# A nanobody against a fungal ricin B lectin domain

The surface this nanobody covers is a patch of strands and loops, with a tryptophan and a phenylalanine among acidic and polar side chains. It belongs to a ricin B lectin domain-containing protein from Agaricomycetes.

Target: MSSSLSSGQRYKFTNVKGGTILDLSGGDNRSLIGYEDHGGDNQRWILENGNDNQWFIKNAQSGQYINVDGQPQNGAALIVGGDQFVWNIWPDERDQSHFRIFDPNTDLNFDLADHGNPTPGTKVQLWDKTPGKGQTWIIEEA

Starting nanobody: QVQLVESGGGLVQAEGSLRLSCLVSGDYFSDYDLGWYRQAPGKQREFVARINSLGYISYADSVRGRFTISKDNSKKTLYLQMGSLQPEDTAVYYCRLIDMGSYWGQGTQVTVSS

Predicted complex (target, then binder):
């Protein structure tokens, strides 16, 4: 099976639990947070590569790629940087209209902190897969 | 209690083939995201292939086109069909249950001679 995601296409990522979107923080231009949608290019992500559900994820505003702050581990912050990092993106088994985003080497996945906390500014981090919807995302063209 | 048992490793000549199996004990095999990983001497463990419970598959670039991951839900078995093997594929291969955190098999040695 393959996903409906296309290389070179621009997306927004909405957290299913928190309702906020993946946002490159305007505060430090580095950290990824959940924030309310204001239409800015810092909240838009270009997917590249696409072979076997594997992607680089580039911020449309900065041109930088989603990466990990330090070593991948529970609670590691997601950031942007100049180096590419391979992410495995595929549908969640409980609801195929929603996606999970994994580091394939550690199987940690994107997690909106505090069980998908809806508060704008909530950290987006890596965490072990849980059943929680704070780790699932609606990915749609924007 | 879930247990993972890999088998099928061994010594093989370059360009040869092997099929690895991972028998998963437990009631929920069809619900799991599963993967194969490998660790060569002196290297970090690396991803080889992953399959989720819906059948979505991902391969590391180094094995794409040569290796095939599959599973048989009735036999509770994950497979890795390895073709066109090269000395660089020499490693201990591990089966993993992604959904259950750090559940790993014991590993099976694959050695590819030139």
């Amino acid at each position: 099976m393959s996903s409906s995601l296309s290389s070179g296409q621009r997306y927004k990522f909405t957290n299913v639990k928190g309702g906020t979107i993946l946002d490159l923080s305007g505060g430090d231009n580095r950290s990824l947070i959940g924030y309310e949608d204001h239409g800015g290019d810092n909240q838009r992500w270009i997917l590249e590569n696409g072979n076997d559900n594997q992607w680089f994820i580039k911020n449309a505003q900065s041109g930088q790629y989603i990466n990990v702050d330090g070593q991948p581990q529970n609670g590691a912050a997601l950031i942007v940087g100049g180096d590419q990092f391979v992410w495995n993106i595929w549908p969640d088994e409980r609801d195929q209209s929603h996606f999970r985003i994994f580091d394939p080497n550690t199987d940690l996945n994107f997690d909106l902190a505090d069980h998908g906390n809806p508060t704008p500014g909530t950290k987006v981090q890596l965490w072990d897969k849980t059943p929680g919807k704070g780790q699932t995302w609606i990915i749609e063209e924007a | 209690q879930v247990q993972l048992v890999e088998s099928g490793g061994g010594l093989v000549q370059a360009e040869g083939s092997l099929r690895l199996s991972c028998l998963v004990s437990g009631d929920y095999f069809s619900d799991y995201d599963l993967g194969w990983y490998r660790q060569a001497p002196g290297k970090q463990r690396e991803f080889v292939a992953r399959i989720n419970s819906l059948g979505y598959i991902s391969y590391a670039d180094s094995v794409r086109g040569r290796f095939t991951i599959s599973k048989d839900n009735s036999k509770k078995t994950l497979y890795l069909q390895m073709g066109s093997l090269q000395p660089e594929d020499t490693a201990v291969y591990y089966c993993r249950l992604i959904d259950m955190g750090s559940y790993w098999g014991q590993g099976t040695q694959v050695t590819v001679s030139s």

Numbering runs sequentially along each chain, without an antibody scheme. All structures and binding outcomes here are computed, and none has experimental support.

At the start, the binder's CDR2 lies across target W90 and P91 and hydrogen-bonds to target N53 and Q54. Binder R50 and R96 both form salt bridges with target D107, while binder D33 and D99 pair with target K129. Each candidate is made from the current lead and compared with it.

## D33E

D33E is predicted to bind far worse than the starting design. This CDR1 aspartate pairs with target K129 while sitting near the like charge of target E93. Glutamate keeps the charge, yet the complex cannot be modelled reliably. Its extra methylene may put the carboxylate badly between those two neighbours.

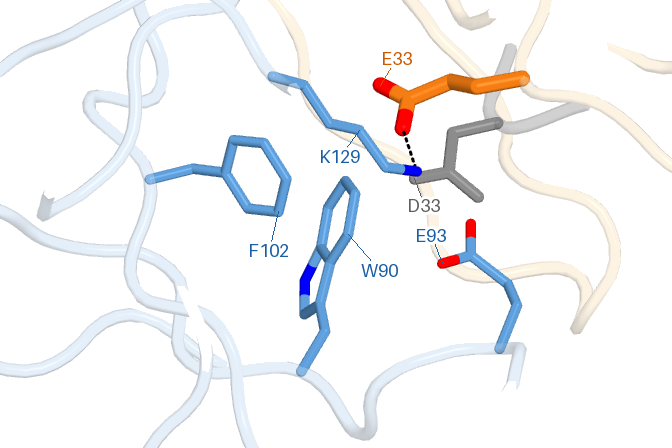
D33E beside target W90, E93, F102 and K129, with the old side chain gray, the new one orange and target residues blue. In every panel, a dashed line is a polar contact in that particular model; the text follows the consensus of the predictions, so the two can differ.

## I57H

The modelled interface of I57H is likely worse than the current lead's. In CDR2, I57 makes a backbone hydrogen bond to target N53, whereas histidine only grazes that area. Binder S58 gains a bond to target N88, but binder R50 loses its own, along with its packing on target P104, and binder F47 loses its bond to target N105. The change seems to shift how the whole face sits.

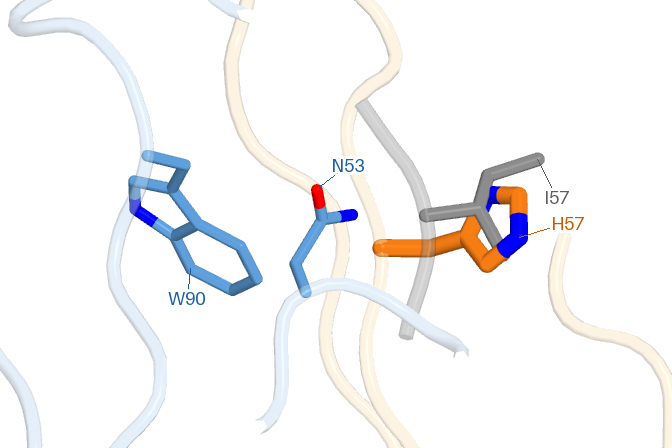
I57H with target N53 and W90.

## L54K

For L54K, the computed result is a large loss in binding. The CDR2 leucine rests against target P91, E93 and Q96. Lysine might look a good partner for that glutamate, but no dependable binding mode emerges, which suggests that branched, nonpolar packing matters more here than charge.

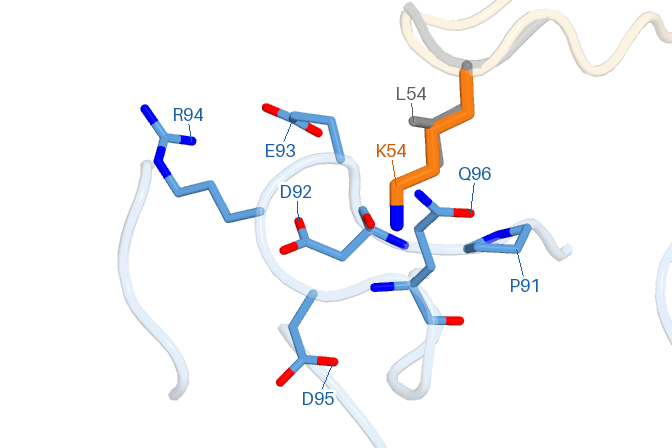
L54K laid onto the earlier pose, beside target P91, E93 and Q96.

## N52Y

N52Y is flagged for a large predicted drop in affinity. The CDR2 asparagine packs against target W90. Tyrosine could in principle stack on that indole, but the placement of the binder becomes uncertain, perhaps because the site cannot accommodate a ring in place of a small amide.

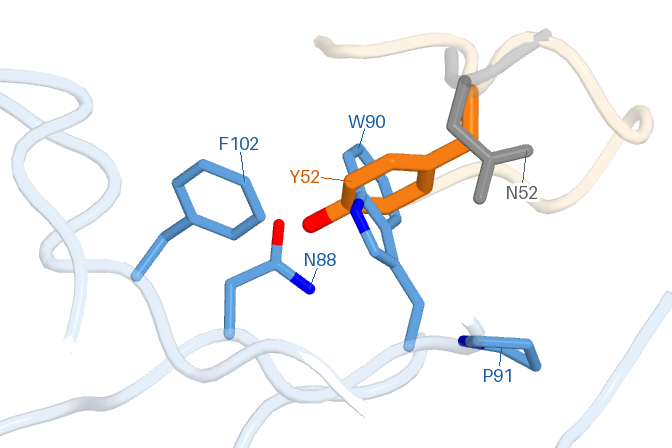
N52Y laid onto the earlier pose, with target N88, W90, P91 and F102.

## R96N

R96N is expected to leave a much weaker binder. From CDR3, the arginine forms a salt bridge with target D107 and a hydrogen bond to the backbone of target T106. Asparagine is neutral and probably too short to do either job, and the model finds no convincing complex.

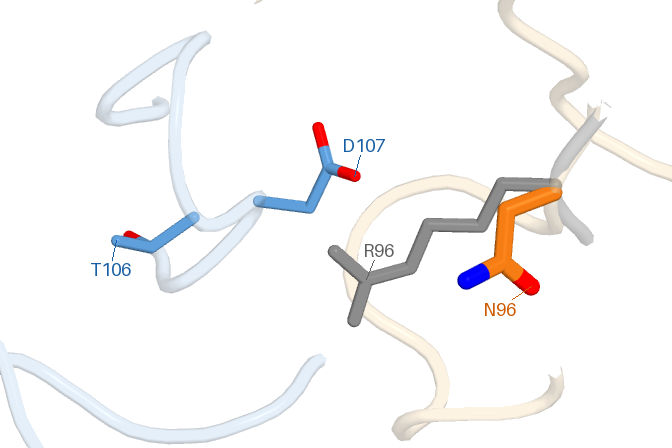
R96N laid onto the earlier pose, near target T106 and D107.

## N52T + I98R

According to the prediction, N52T + I98R binds far worse than the current lead. Binder N52 lies on target W90, and I98, in CDR3, on target D107. An arginine could complement D107, but two already surround it, so crowding is plausible. With no reliable structure and two changes at once, neither can be singled out.

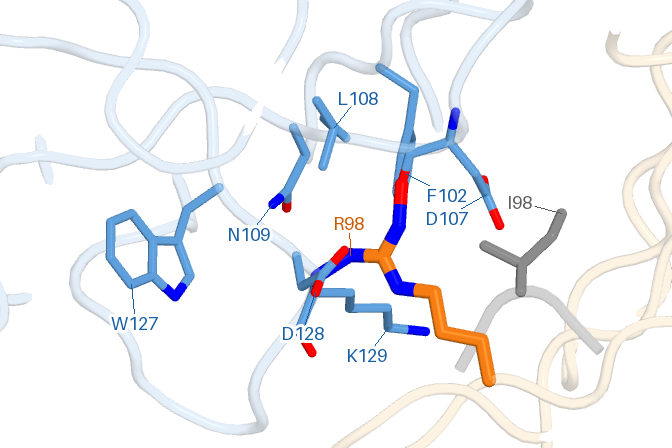
I98R among target F102, D107, W127 and K129.

## I98S + M100Y

The computed interface of I98S + M100Y is likely better than the current lead's. Where isoleucine merely packed on target D107, serine hydrogen-bonds to it, a more natural match for a carboxylate. Further along CDR3, methionine had no lasting contact, while tyrosine lies against target K129, T130 and P131 and hydrogen-bonds to target R94.

Binder Y37 gives up its bond to D107, and binder D99 moves off K129 and away from the repulsion of target E93. Either change could account for the gain, and both go forward in the new lead.

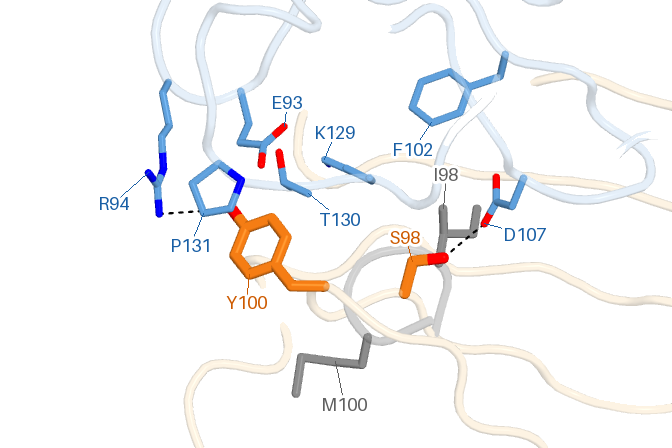
I98S + M100Y with target R94, D107, K129, T130 and P131.

## N52Y on the new lead

With the altered CDR3 in place, N52Y again gives a large loss in predicted binding. The asparagine's packing on target W90 gives way to a complex that cannot be placed with confidence, so the added CDR3 contacts apparently do not compensate.

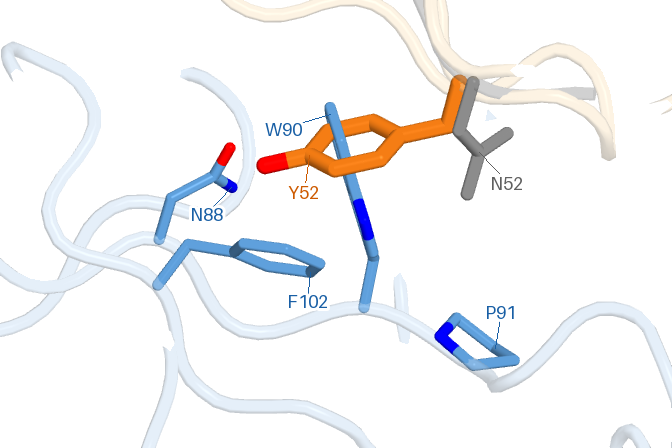
N52Y laid onto the earlier pose, beside target N88, W90, P91 and F102.

## N52L

N52L points to a steep fall in modelled affinity. Leucine is close to asparagine in size and shape, and ought to suit the face of target W90, yet no well-defined complex results. Bulk alone therefore seems an insufficient explanation at this position.

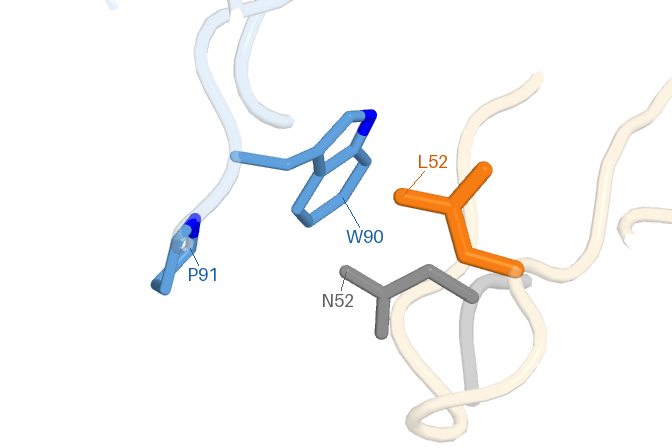
N52L next to target W90 and P91.

## N52V

N52V, too, makes a much weaker binder in the prediction. Even compact valine yields no trustworthy arrangement against target W90. The amide itself may be needed, perhaps to hold CDR2 in shape, although its packing contact alone does not show that.

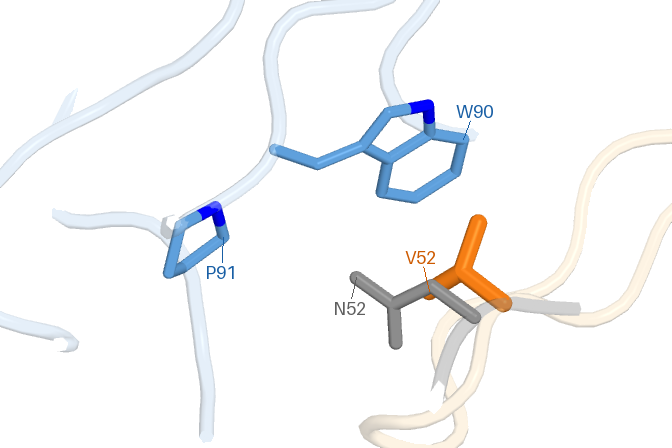
N52V next to target W90 and P91.

## D31R

D31R is predicted to bind better than the current lead. Neither side chain at this CDR1 position makes a persistent contact with the target, so contacts do not explain the gain. Reversing the charge may help at long range, given the acidic residues on this surface. R31 is carried forward.

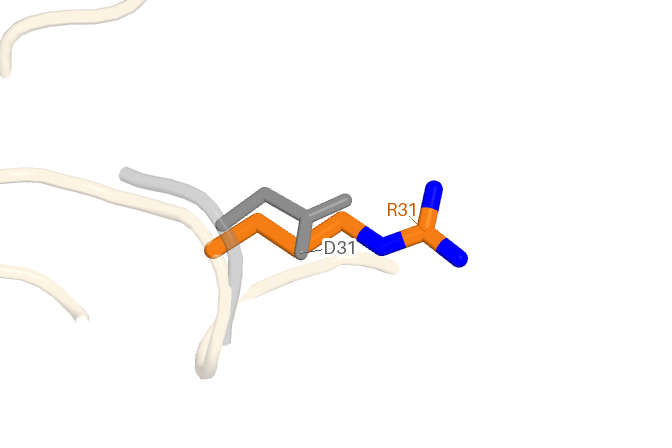
D31R, with no target residue close enough to be drawn.

## I51L + Y56R

The modelled interface of I51L + Y56R is likely far worse than the current lead's. In CDR2, isoleucine 51 just brushes target W90, and leucine loses that touch. Arginine 56 still packs on target W90 and P91, as tyrosine did. A flexible, charged chain may cover them less well than an aromatic ring, but I51L could equally be responsible.

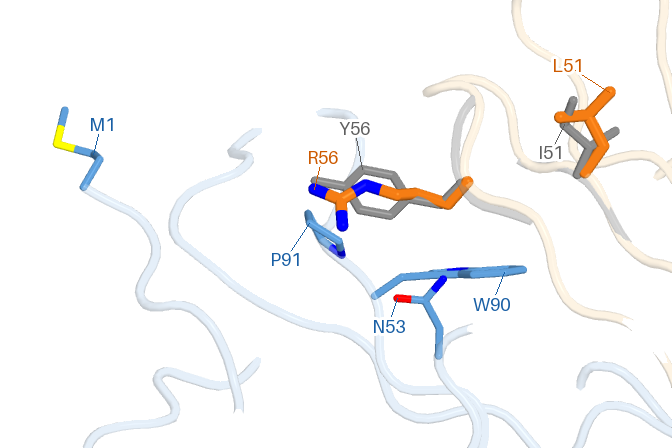
I51L + Y56R with target M1, N53, W90 and P91.

## S53N

For S53N, the calculation gives a loss in binding. The CDR2 serine is at the fringe of target E93, and asparagine reaches far enough to pack on it. Closer contact evidently need not help: the amide may crowd the carboxylate without gaining a hydrogen bond.

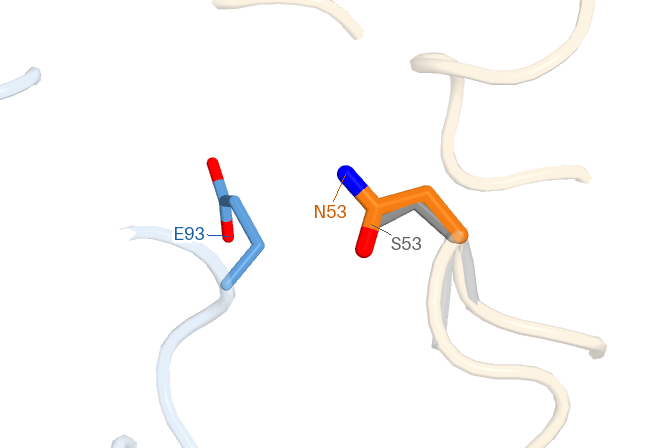
S53N beside target E93.

## Y56I + Y59V

Y56I + Y59V is flagged for a large loss of predicted affinity. Both CDR2 replacements keep their contacts, I56 on target W90 and P91, and V59 through its backbone to target Q54. Binder S58 gains a bond to target N88, while binder D33 comes near the like charge of target D107. That repulsion, or the loss of two broad rings, could explain the result.

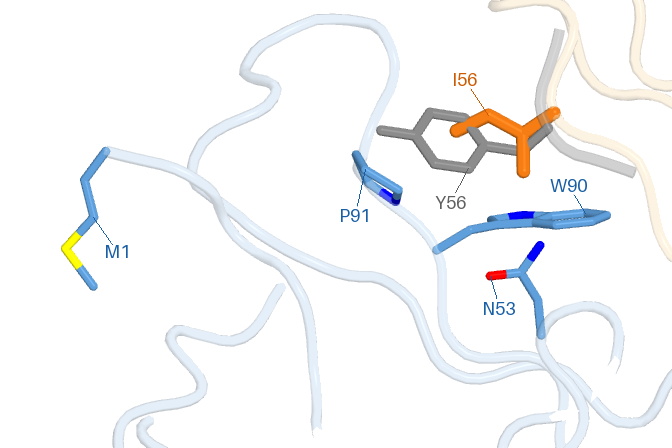
Y56I with target M1, N53, W90 and P91.

## S53E + R96T

S53E + R96T is expected to weaken binding greatly, and no reliable complex is found. Glutamate would put a negative charge beside target E93, while threonine removes the arginine lying against target D107. Both are plausible liabilities, and the second echoes R96N.

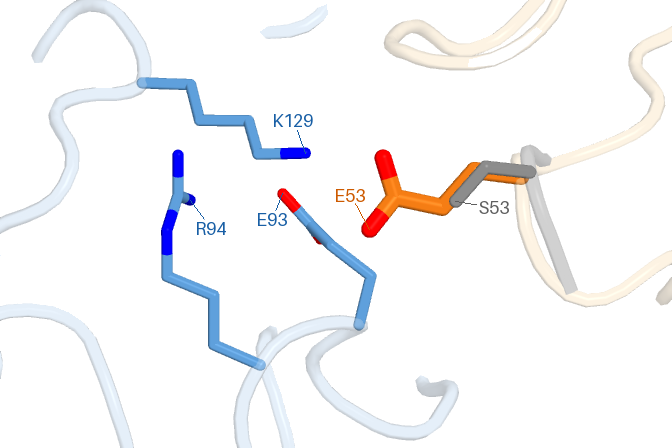
S53E laid onto the earlier pose, near target E93, R94 and K129.

## Y28T

According to the prediction, Y28T binds better than the current lead. This CDR1 position has no stable contact with the target before or after, so the interface offers no explanation, though an effect on the loop's shape is possible. T28 joins the lead.

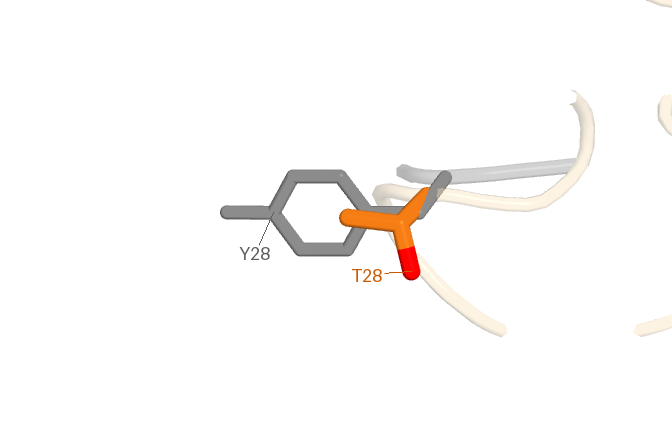
Y28T, with no target residue near enough to be shown.

## G55R + S58N

The computed interface of G55R + S58N is likely far worse than the current lead's. In CDR2, glycine 55 lightly touches target M1, and arginine finds no steady partner. Asparagine 58 keeps serine's bond to the backbone of target D52 and packs on target N88, but loses the bond to target Q54.

Binder F47 also comes off Q54, and binder Y56 off target M1 and S2, although binder Y100 regains a bond to target R94 that had lapsed. Replacing glycine may strain the turn, but the two effects cannot be separated.

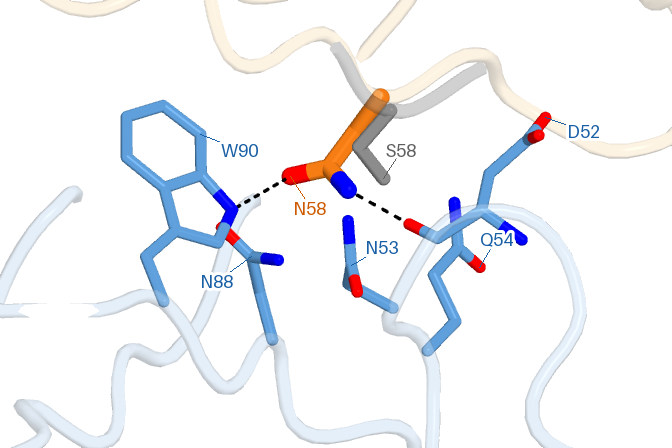
S58N among target D52, N53, Q54, N88 and W90.

## R96D + Y100M

R96D + Y100M gives a large loss in predicted binding, with no credible placement of the binder. Aspartate would turn the salt bridge with target D107 into a repulsion, and restoring methionine removes the ring that covers target K129, T130 and P131. The other results at position 96 suggest that losing the arginine could be enough by itself.

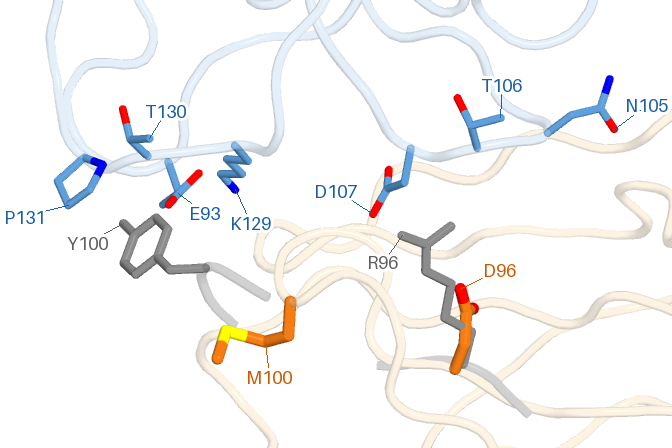
R96D + Y100M laid onto the earlier pose, with target T106, D107, K129, T130 and P131.

## The final design

The best design carries Y28T + D31R + I98S + M100Y. It is predicted to bind far better than the start, with a confidently modelled interface.

Final nanobody: QVQLVESGGGLVQAEGSLRLSCLVSGDTFSRYDLGWYRQAPGKQREFVARINSLGYISYADSVRGRFTISKDNSKKTLYLQMGSLQPEDTAVYYCRLSDYGSYWGQGTQVTVSS

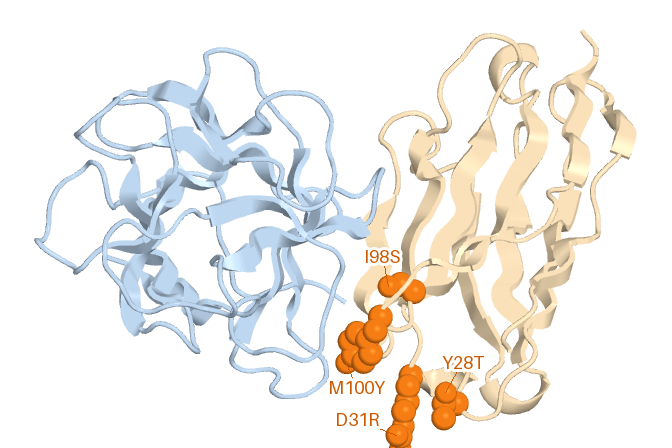
The final complex, with the target pale blue, the binder pale orange and the changed side chains as orange spheres.

## What this target wants

Around target D107, the predictions favor positive and hydrogen-bonding partners: binder R50, R96 and S98. They also favor a tyrosine at binder position 100, over target K129 to P131, though its benefit is seen only together with S98. Binder D33 is best kept short and acidic, opposite K129.

Around target W90 and P91, they favor the original CDR2, with an amide at 52, small residues at 53 and 55, leucine at 54, an aromatic ring at 56, isoleucine at 57 and serine at 58. The evidence at 55, 56 and 58 comes only from paired changes. Framework F47, on target P104 and N105, and R64, paired with target D52, persist throughout the gains from start to finish but are never varied.

Away from the contacts, the predictions prefer T28 and R31 in CDR1. They argue against replacing binder N52 or R96, and against adding a charge to CDR2 simply because an opposite one lies nearby.